User: The target is the ATP synthase epsilon chain of Mycobacterium tuberculosis.

Target sequence: AELNVEIVAVDRNIWSGTAKFLFTRTTVGEIGILPRHIPLVAQLVDDAMVRVEREGEKDLRIAVDGGFLSVTEEGVSILAESAEFESEIDEAAAKQDSESDDPRIAARGRARLRAVGAID

Starting minibinder: HRELDALEKQHEKEEKEFEENKDNMTPEQRAEMQKRLASLQRGILKIMRENLGDPKIMARATELAESWKKLVIALQS

Backbone model:
Amino acid sequence: AELNVEIVAVDRNIWSGTAKFLFTRTTVGEIGILPRHIPLVAQLVDDAMVRVEREGEKDLRIAVDGGFLSVTEEGVSILAESAEFESEIDEAAAKQDSESDDPRIAARGRARLRAVGAID
Amino acid sequence: HRELDALEKQHEKEEKEFEENKDNMTPEQRAEMQKRLASLQRGILKIMRENLGDPKIMARATELAESWKKLVIALQS
Repeated sequence: AELNVEIVAVDRNIWSGTAKFLFTRTTVGEIGILPRHIPLVAQLVDDAMVRVEREGEKDLRIAVDGGFLSVTEEGVSILAESAEFESEIDEAAAKQDSESDDPRIAARGRARLRAVGAID
Repeated sequence: HRELDALEKQHEKEEKEFEENKDNMTPEQRAEMQKRLASLQRGILKIMRENLGDPKIMARATELAESWKKLVIALQS
């Protein structure tokens, strides 16, 4: 079975694909989405990283800002203000941001560090 | 819900414009529609953040977001 995944952000083009599993952290806890999961909508934490596990391919790891997780009968979507794939992340810049006095910038930094695997 | 009503109406207009012009859109027309759709998405996200505890509003907003996604995909193809 396959899970349809769409990542949609205001500041970039849409990504679509299929996956075995999607994992992220919401304001009410961590959640994993398998194919045919029941419908739900949840707000992601401020420093969220989304992991998409695909058959025969490397996991996608995405730093997400201002996001929601939306599960329907058609699949799962991440709706966000911004999203940044692991391959697009400057780790040094993310580390600097994570140390910012501005909580919003710091959260973005942590999300990006999680996406590149520098923190948990 | 007044803001959500407006976003729904705006999206309907964009759907009609796309359907009427899809075979004849210039690159400039496509770029302008993309800008309007991005603004619409920001509005949808705002509604969702402000109404997380209202299941009826959230259901409407997520339905609109799904319709919006289909239009953006069609516009990019």

All structures and changes in binding here are computed, not measured.

Should I prioritize a binder variant with p.Arg42Phe, p.Met48Ile, p.Arg49Trp and p.Val72Arg? Arg42 touches target Val10, Met48 target Phe68 and Leu79, and Arg49 target Phe68 and Glu81; Val72 has no steady partner.

Reply: No, predicted binding falls sharply, and no reliable pose emerges. Losing the salt bridge to target Glu81 may contribute, but no mutation is isolated.

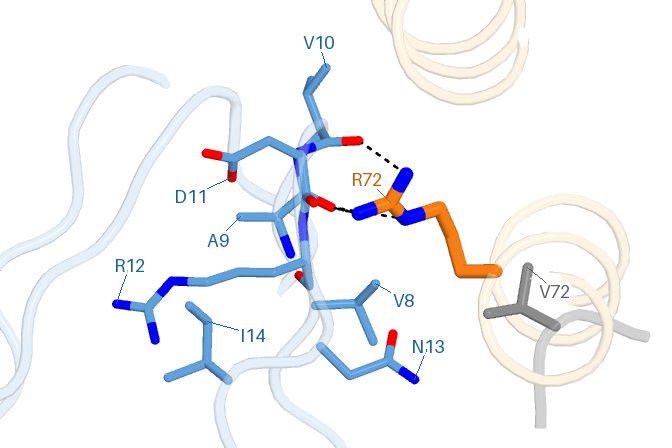
The p.Val72Arg site by target Val8 through Ile14, with the old side chain gray, the new orange and target residues blue. The close-ups each come from a single predicted structure, whose polar contacts are dashed; the text goes by what most predictions agree on, which may be fewer bonds.

User: What would you expect from p.Thr62Ser? Binder Thr62 grazes target Val41 and Ser70.

Reply: Predicted binding weakens. The pose changes, leaving serine brushing target Val10. Threonine's methyl group may help seat the helix.

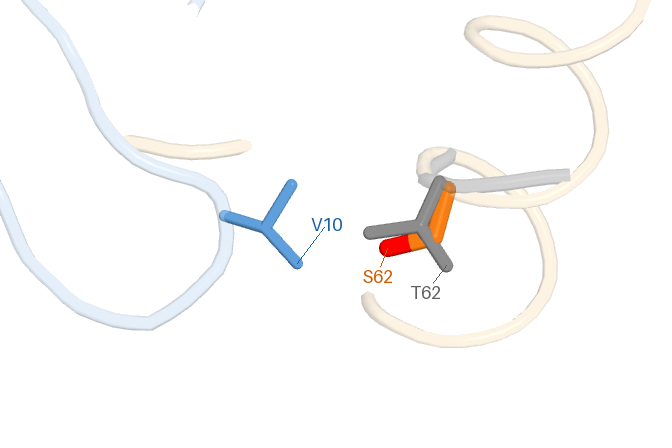
The p.Thr62Ser site near target Val10, with the old binder overlaid on the new pose.

User: Would p.Ala38Ser with p.Gln41Leu be expected to raise or lower binding? In the binder's second helix, Ala38 grazes target Val10, while Gln41 rests against it and hydrogen-bonds to its backbone.

Reply: Raise it greatly, by prediction, making this the best design so far. Leu41 lies against target Ala9 and Val10. Binder Arg42 gains a salt bridge to target Glu81, Trp68 meets target Ile14, and Gln76 hydrogen-bonds to target Asn13. The pair may improve overall seating, though neither earns credit alone.

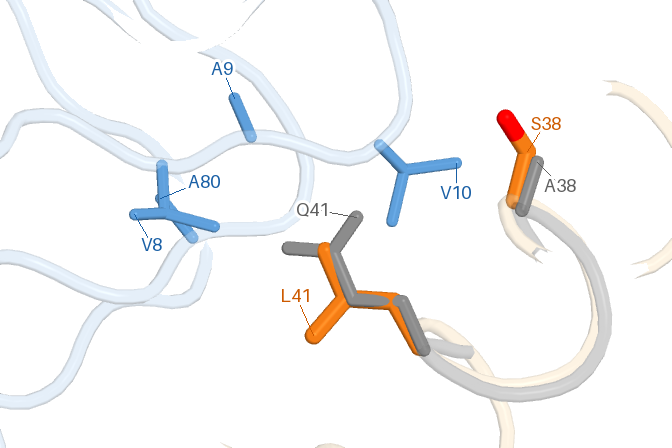
The p.Gln41Leu and p.Ala38Ser sites by target Val8, Ala9, Val10 and Ala80.

User: Would p.Phe18Tyr, p.Leu52Phe, p.Trp68Tyr and p.Val72Gln strengthen that design's predicted grip? Binder Phe18 has no steady partner; Leu52 touches target Gln43 and Phe68, Trp68 target Val8 and Ile14, and Val72 target Ile14.

Reply: No, the modelled grip weakens. Phe52 adds target Ala42 and Gln72 shifts to target Asn13, but Tyr68 only skims target Val8. Less hydrophobic cover over that strand is a plausible cause.

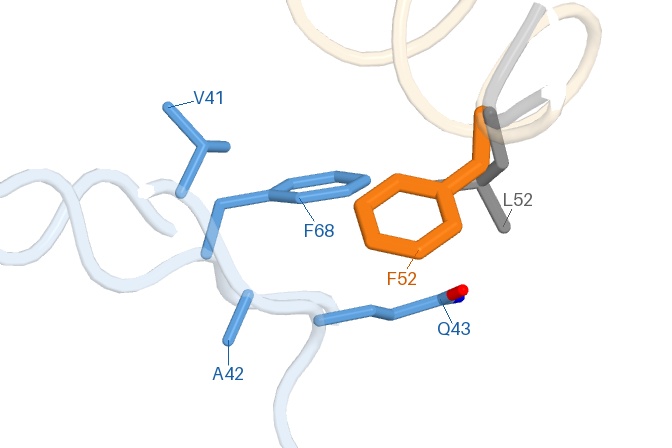
The p.Leu52Phe site by target Val41, Ala42, Gln43 and Phe68.

User: Does p.Leu52Phe alone, replacing the loop leucine against target Gln43 and Phe68, strengthen or weaken the modelled complex?

Reply: Neither, in the prediction, so it is not kept. The ring adds target Val41 and Ala42, while binder Gln76 leaves target Asn13. The previous setback therefore probably involves the other mutations.

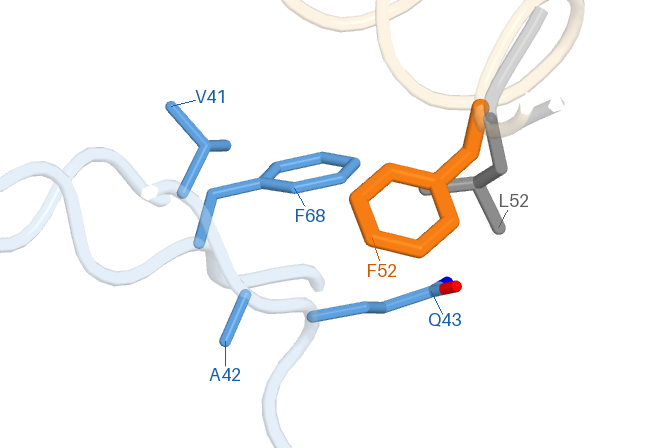
The lone p.Leu52Phe mutation by target Val41, Ala42, Gln43 and Phe68.

User: Should I prioritize p.Ala65Met? Ala65, in the binder's third helix, scarcely reaches target Leu79.

Reply: No, predicted binding falls. Methionine settles against target Leu79, but binder Leu52 loses target Phe68 and binder Thr62 loses target Val41. The extra bulk may displace its neighbors.

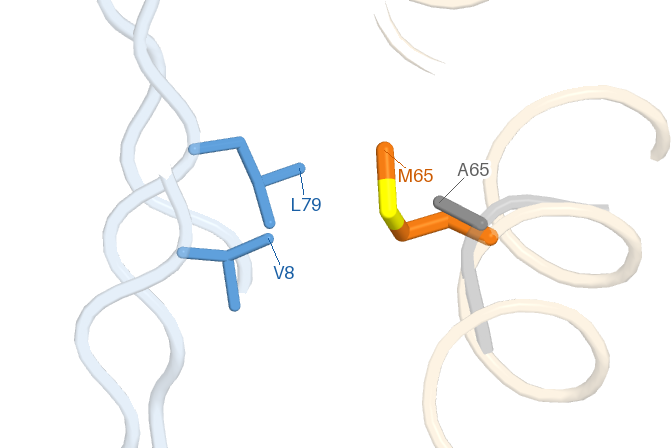
The p.Ala65Met site by target Val8 and Leu79.

User: What would you expect from p.Leu45Val, p.Met48Asn, p.Val72Phe and p.Gln76Ser? Binder Leu45 touches target Leu79, Ala80 and Glu81, Met48 target Phe68 and Leu79, and Val72 target Ile14; Gln76 hydrogen-bonds to target Asn13.

Reply: The variant is predicted to bind much more weakly. There is no dependable pose to interpret, but shortening Leu45 and making position 48 polar may undermine the hydrophobic center of the interface.

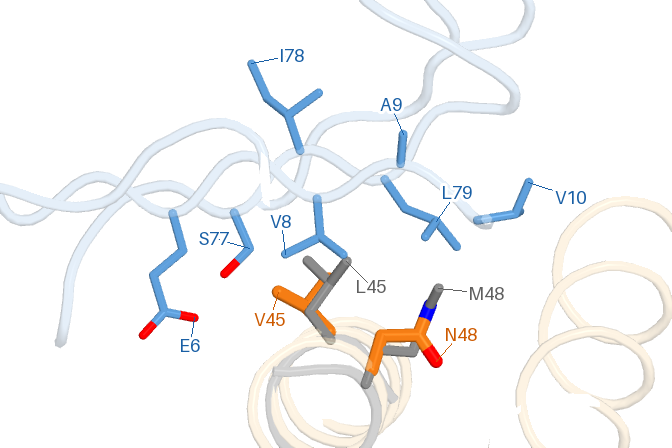
The p.Leu45Val and p.Met48Asn sites near target Val8, Val10 and Leu79, with the old binder overlaid on the new pose.

User: Relative to the best design so far, would p.Ser38Ile be expected to raise or lower binding? Binder Ser38 lightly touches target Val10.

Reply: Lower it, as modelled. Isoleucine still only grazes that valine, and binder Arg42 loses its salt bridge to target Glu81. The branched side chain seems to add bulk without useful packing.

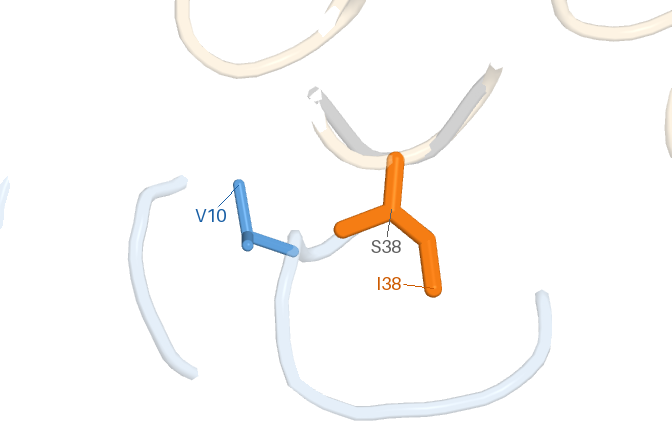
The p.Ser38Ile site by target Val10.

User: Would p.Ile47Phe, p.Glu66Leu, p.Trp68Phe and p.Gln76Asn tighten the modelled grip? Binder Ile47 lacks a steady partner, Glu66 skims target Thr72 and Ser77, Trp68 covers target Val8 and Ile14, and Gln76 hydrogen-bonds to target Asn13.

Reply: No, the predicted grip is far weaker. Leu66 reaches target Leu79, but Phe47, Phe68 and Asn76 make no lasting contact. Losing tryptophan's broad ring may matter, although the four effects cannot be separated.

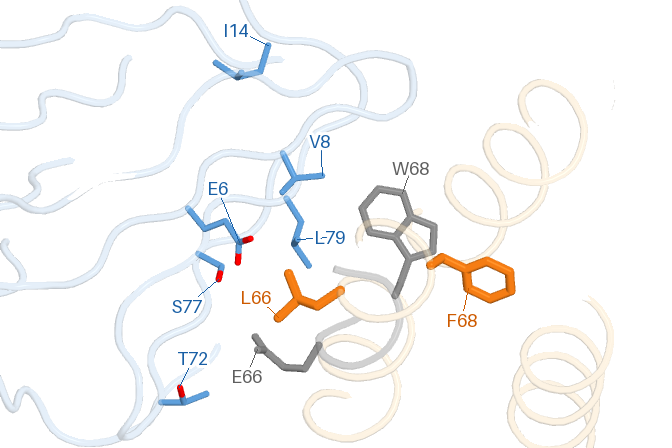
The p.Glu66Leu and p.Trp68Phe sites by target Val8, Ile14, Thr72, Ser77 and Leu79.

User: Does p.Leu41Gly strengthen or weaken the predicted complex? Binder Leu41 rests on target Ala9 and Val10.

Reply: Neither, as modelled, so leucine stays. Glycine hardly touches target Val10, but binder Ser38 hydrogen-bonds to that residue's backbone and binder Trp68 moves against it, perhaps compensating. The earlier large gain may thus owe more to removing glutamine or adding serine than to leucine itself.

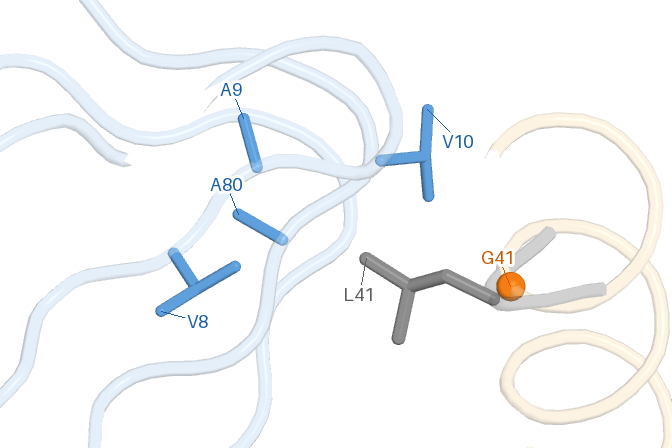
The p.Leu41Gly site by target Val8, Ala9, Val10 and Ala80.

User: Should I prioritize p.Leu41Gly, p.Leu52Phe, p.Glu66Leu and p.Lys69Ile together? Binder Leu41 touches target Ala9 and Val10, Leu52 target Gln43 and Phe68, and Glu66, faintly, target Thr72 and Ser77. Lys69 touches target Val8 and Ile14, salt-bridges target Glu6 and hydrogen-bonds to target Ser77.

Reply: Yes, predicted binding rises slightly, and this becomes the best design so far. Ile69 lies against target Glu6 and Val8, Phe52 adds target Ala42, and Gly41 and Leu66 make only glancing contact. Binder Ser38 bonds to the backbone of target Val10. Nonpolar packing may offset lysine's lost polar bonds, but the gain belongs to the set.

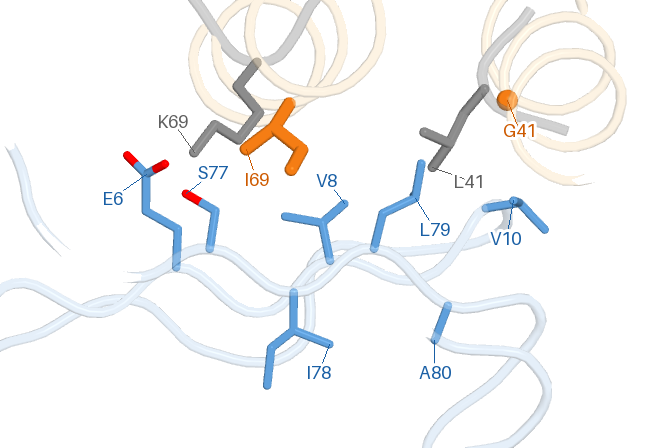
The p.Lys69Ile and p.Leu41Gly sites by target Glu6, Val8, Val10 and Ser77.

User: What would you expect from p.Ser38Ala, p.Phe52Leu, p.Trp68His and p.Ile69Lys? Binder Ser38 holds that backbone bond; Phe52 touches target Ala42, Gln43 and Phe68, Trp68 target Val8, Val10 and Leu79, and Ile69 target Glu6 and Val8.

Reply: No real change is predicted, so none is kept. Leu52 gives up target Ala42 and His68 retains only target Val10. However, Ala38 meets target Val10 and Asp11, and Lys69 regains its bonds to target Glu6 and Ser77. Gains and losses may cancel.

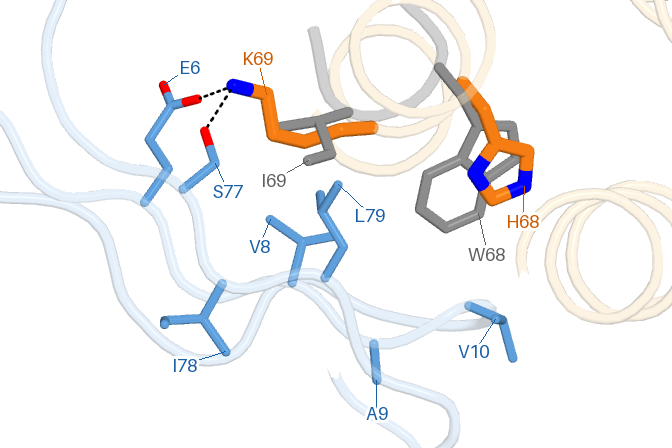
The p.Ile69Lys and p.Trp68His sites by target Glu6, Val8, Val10, Ser77 and Leu79.

User: Would p.Gln76Ser be expected to raise or lower binding? Gln76, near the binder's end, now only brushes target Arg12 and Asn13.

Reply: Raise it slightly, as computed, so it is carried forward. Serine just skims target Asn13, which explains little. The benefit may be indirect, since binder Lys70 gains a salt bridge to target Glu6.

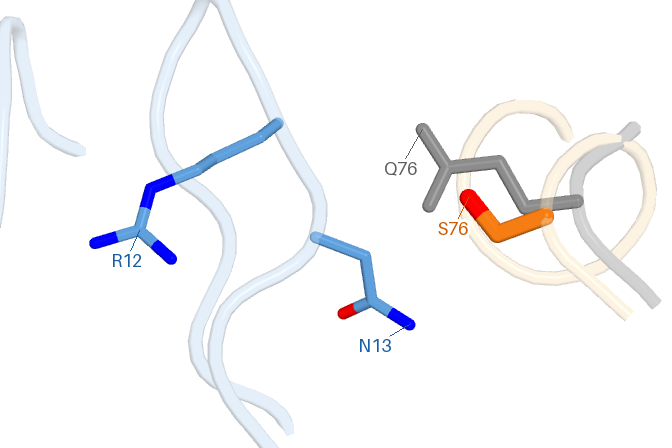
The p.Gln76Ser site by target Arg12 and Asn13.

User: Would p.Leu45Arg with p.Ser76Asn strengthen the predicted grip? Binder Leu45 sits among target Val10, Phe68, Leu79, Ala80 and Glu81, while Ser76 grazes target Asn13.

Reply: No, the computed grip weakens. Arg45 hydrogen-bonds to the backbone of target Gly66 and, like binder Arg42, pairs with target Glu81, while binder Arg49 loses that bridge. Asn76 has no steady partner. Placing a charge in a largely hydrophobic site may cost more than the new bonds return, though neither mutation is isolated.

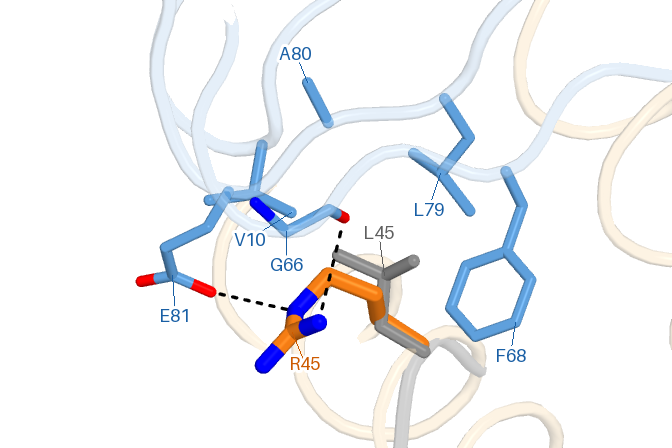
The p.Leu45Arg site by target Val10, Gly66, Phe68, Leu79, Ala80 and Glu81.

User: Which design is best overall, and what does this target want?

Reply: The best design is: HRELDALEKQHEKEEKEFEENKDNMTPEQRAEMQKRLSSLGRGILKIMRENFGDPKIMARATELALSWIKLVIALSS

It carries p.Ala38Ser, p.Gln41Gly, p.Leu52Phe, p.Glu66Leu, p.Lys69Ile and p.Gln76Ser, and is predicted to bind far better than the start, with a confidently modelled interface.

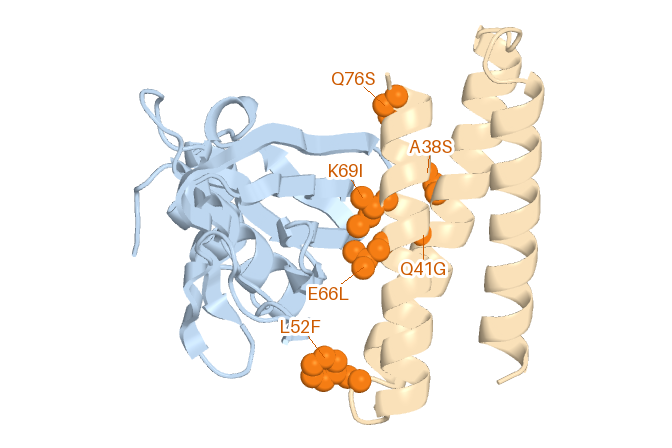
The whole final complex, with the target pale blue, the binder pale orange and side chains differing from the start as orange spheres.

The predictions favor hydrophobic cover across the target's strands. Binder Leu45, Met48 and either leucine or phenylalanine at 52 gather around target Phe68, with Leu45 also reaching target Leu79. Binder Trp68, Ile69, Val72 and Ile73 surround target Val8, and binder Thr62 rests on target Val41.

Polar contacts complete the modelled interface: binder Arg49 pairs with target Glu81, Lys70 with target Glu6 and Glu74, and Ser38 with the backbone of target Val10. Small side chains suit binder positions 38 and 76, while 41 accepts leucine or glycine.

The predictions disfavor isoleucine at binder position 38, serine at 62 and methionine at 65. Less certainly, because the evidence comes from combined mutations, they discourage shrinking or charging Leu45, replacing Met48, and swapping Arg42 and Arg49 for aromatics. Smaller rings at 68 also warrant caution, although histidine is tolerated in one combination.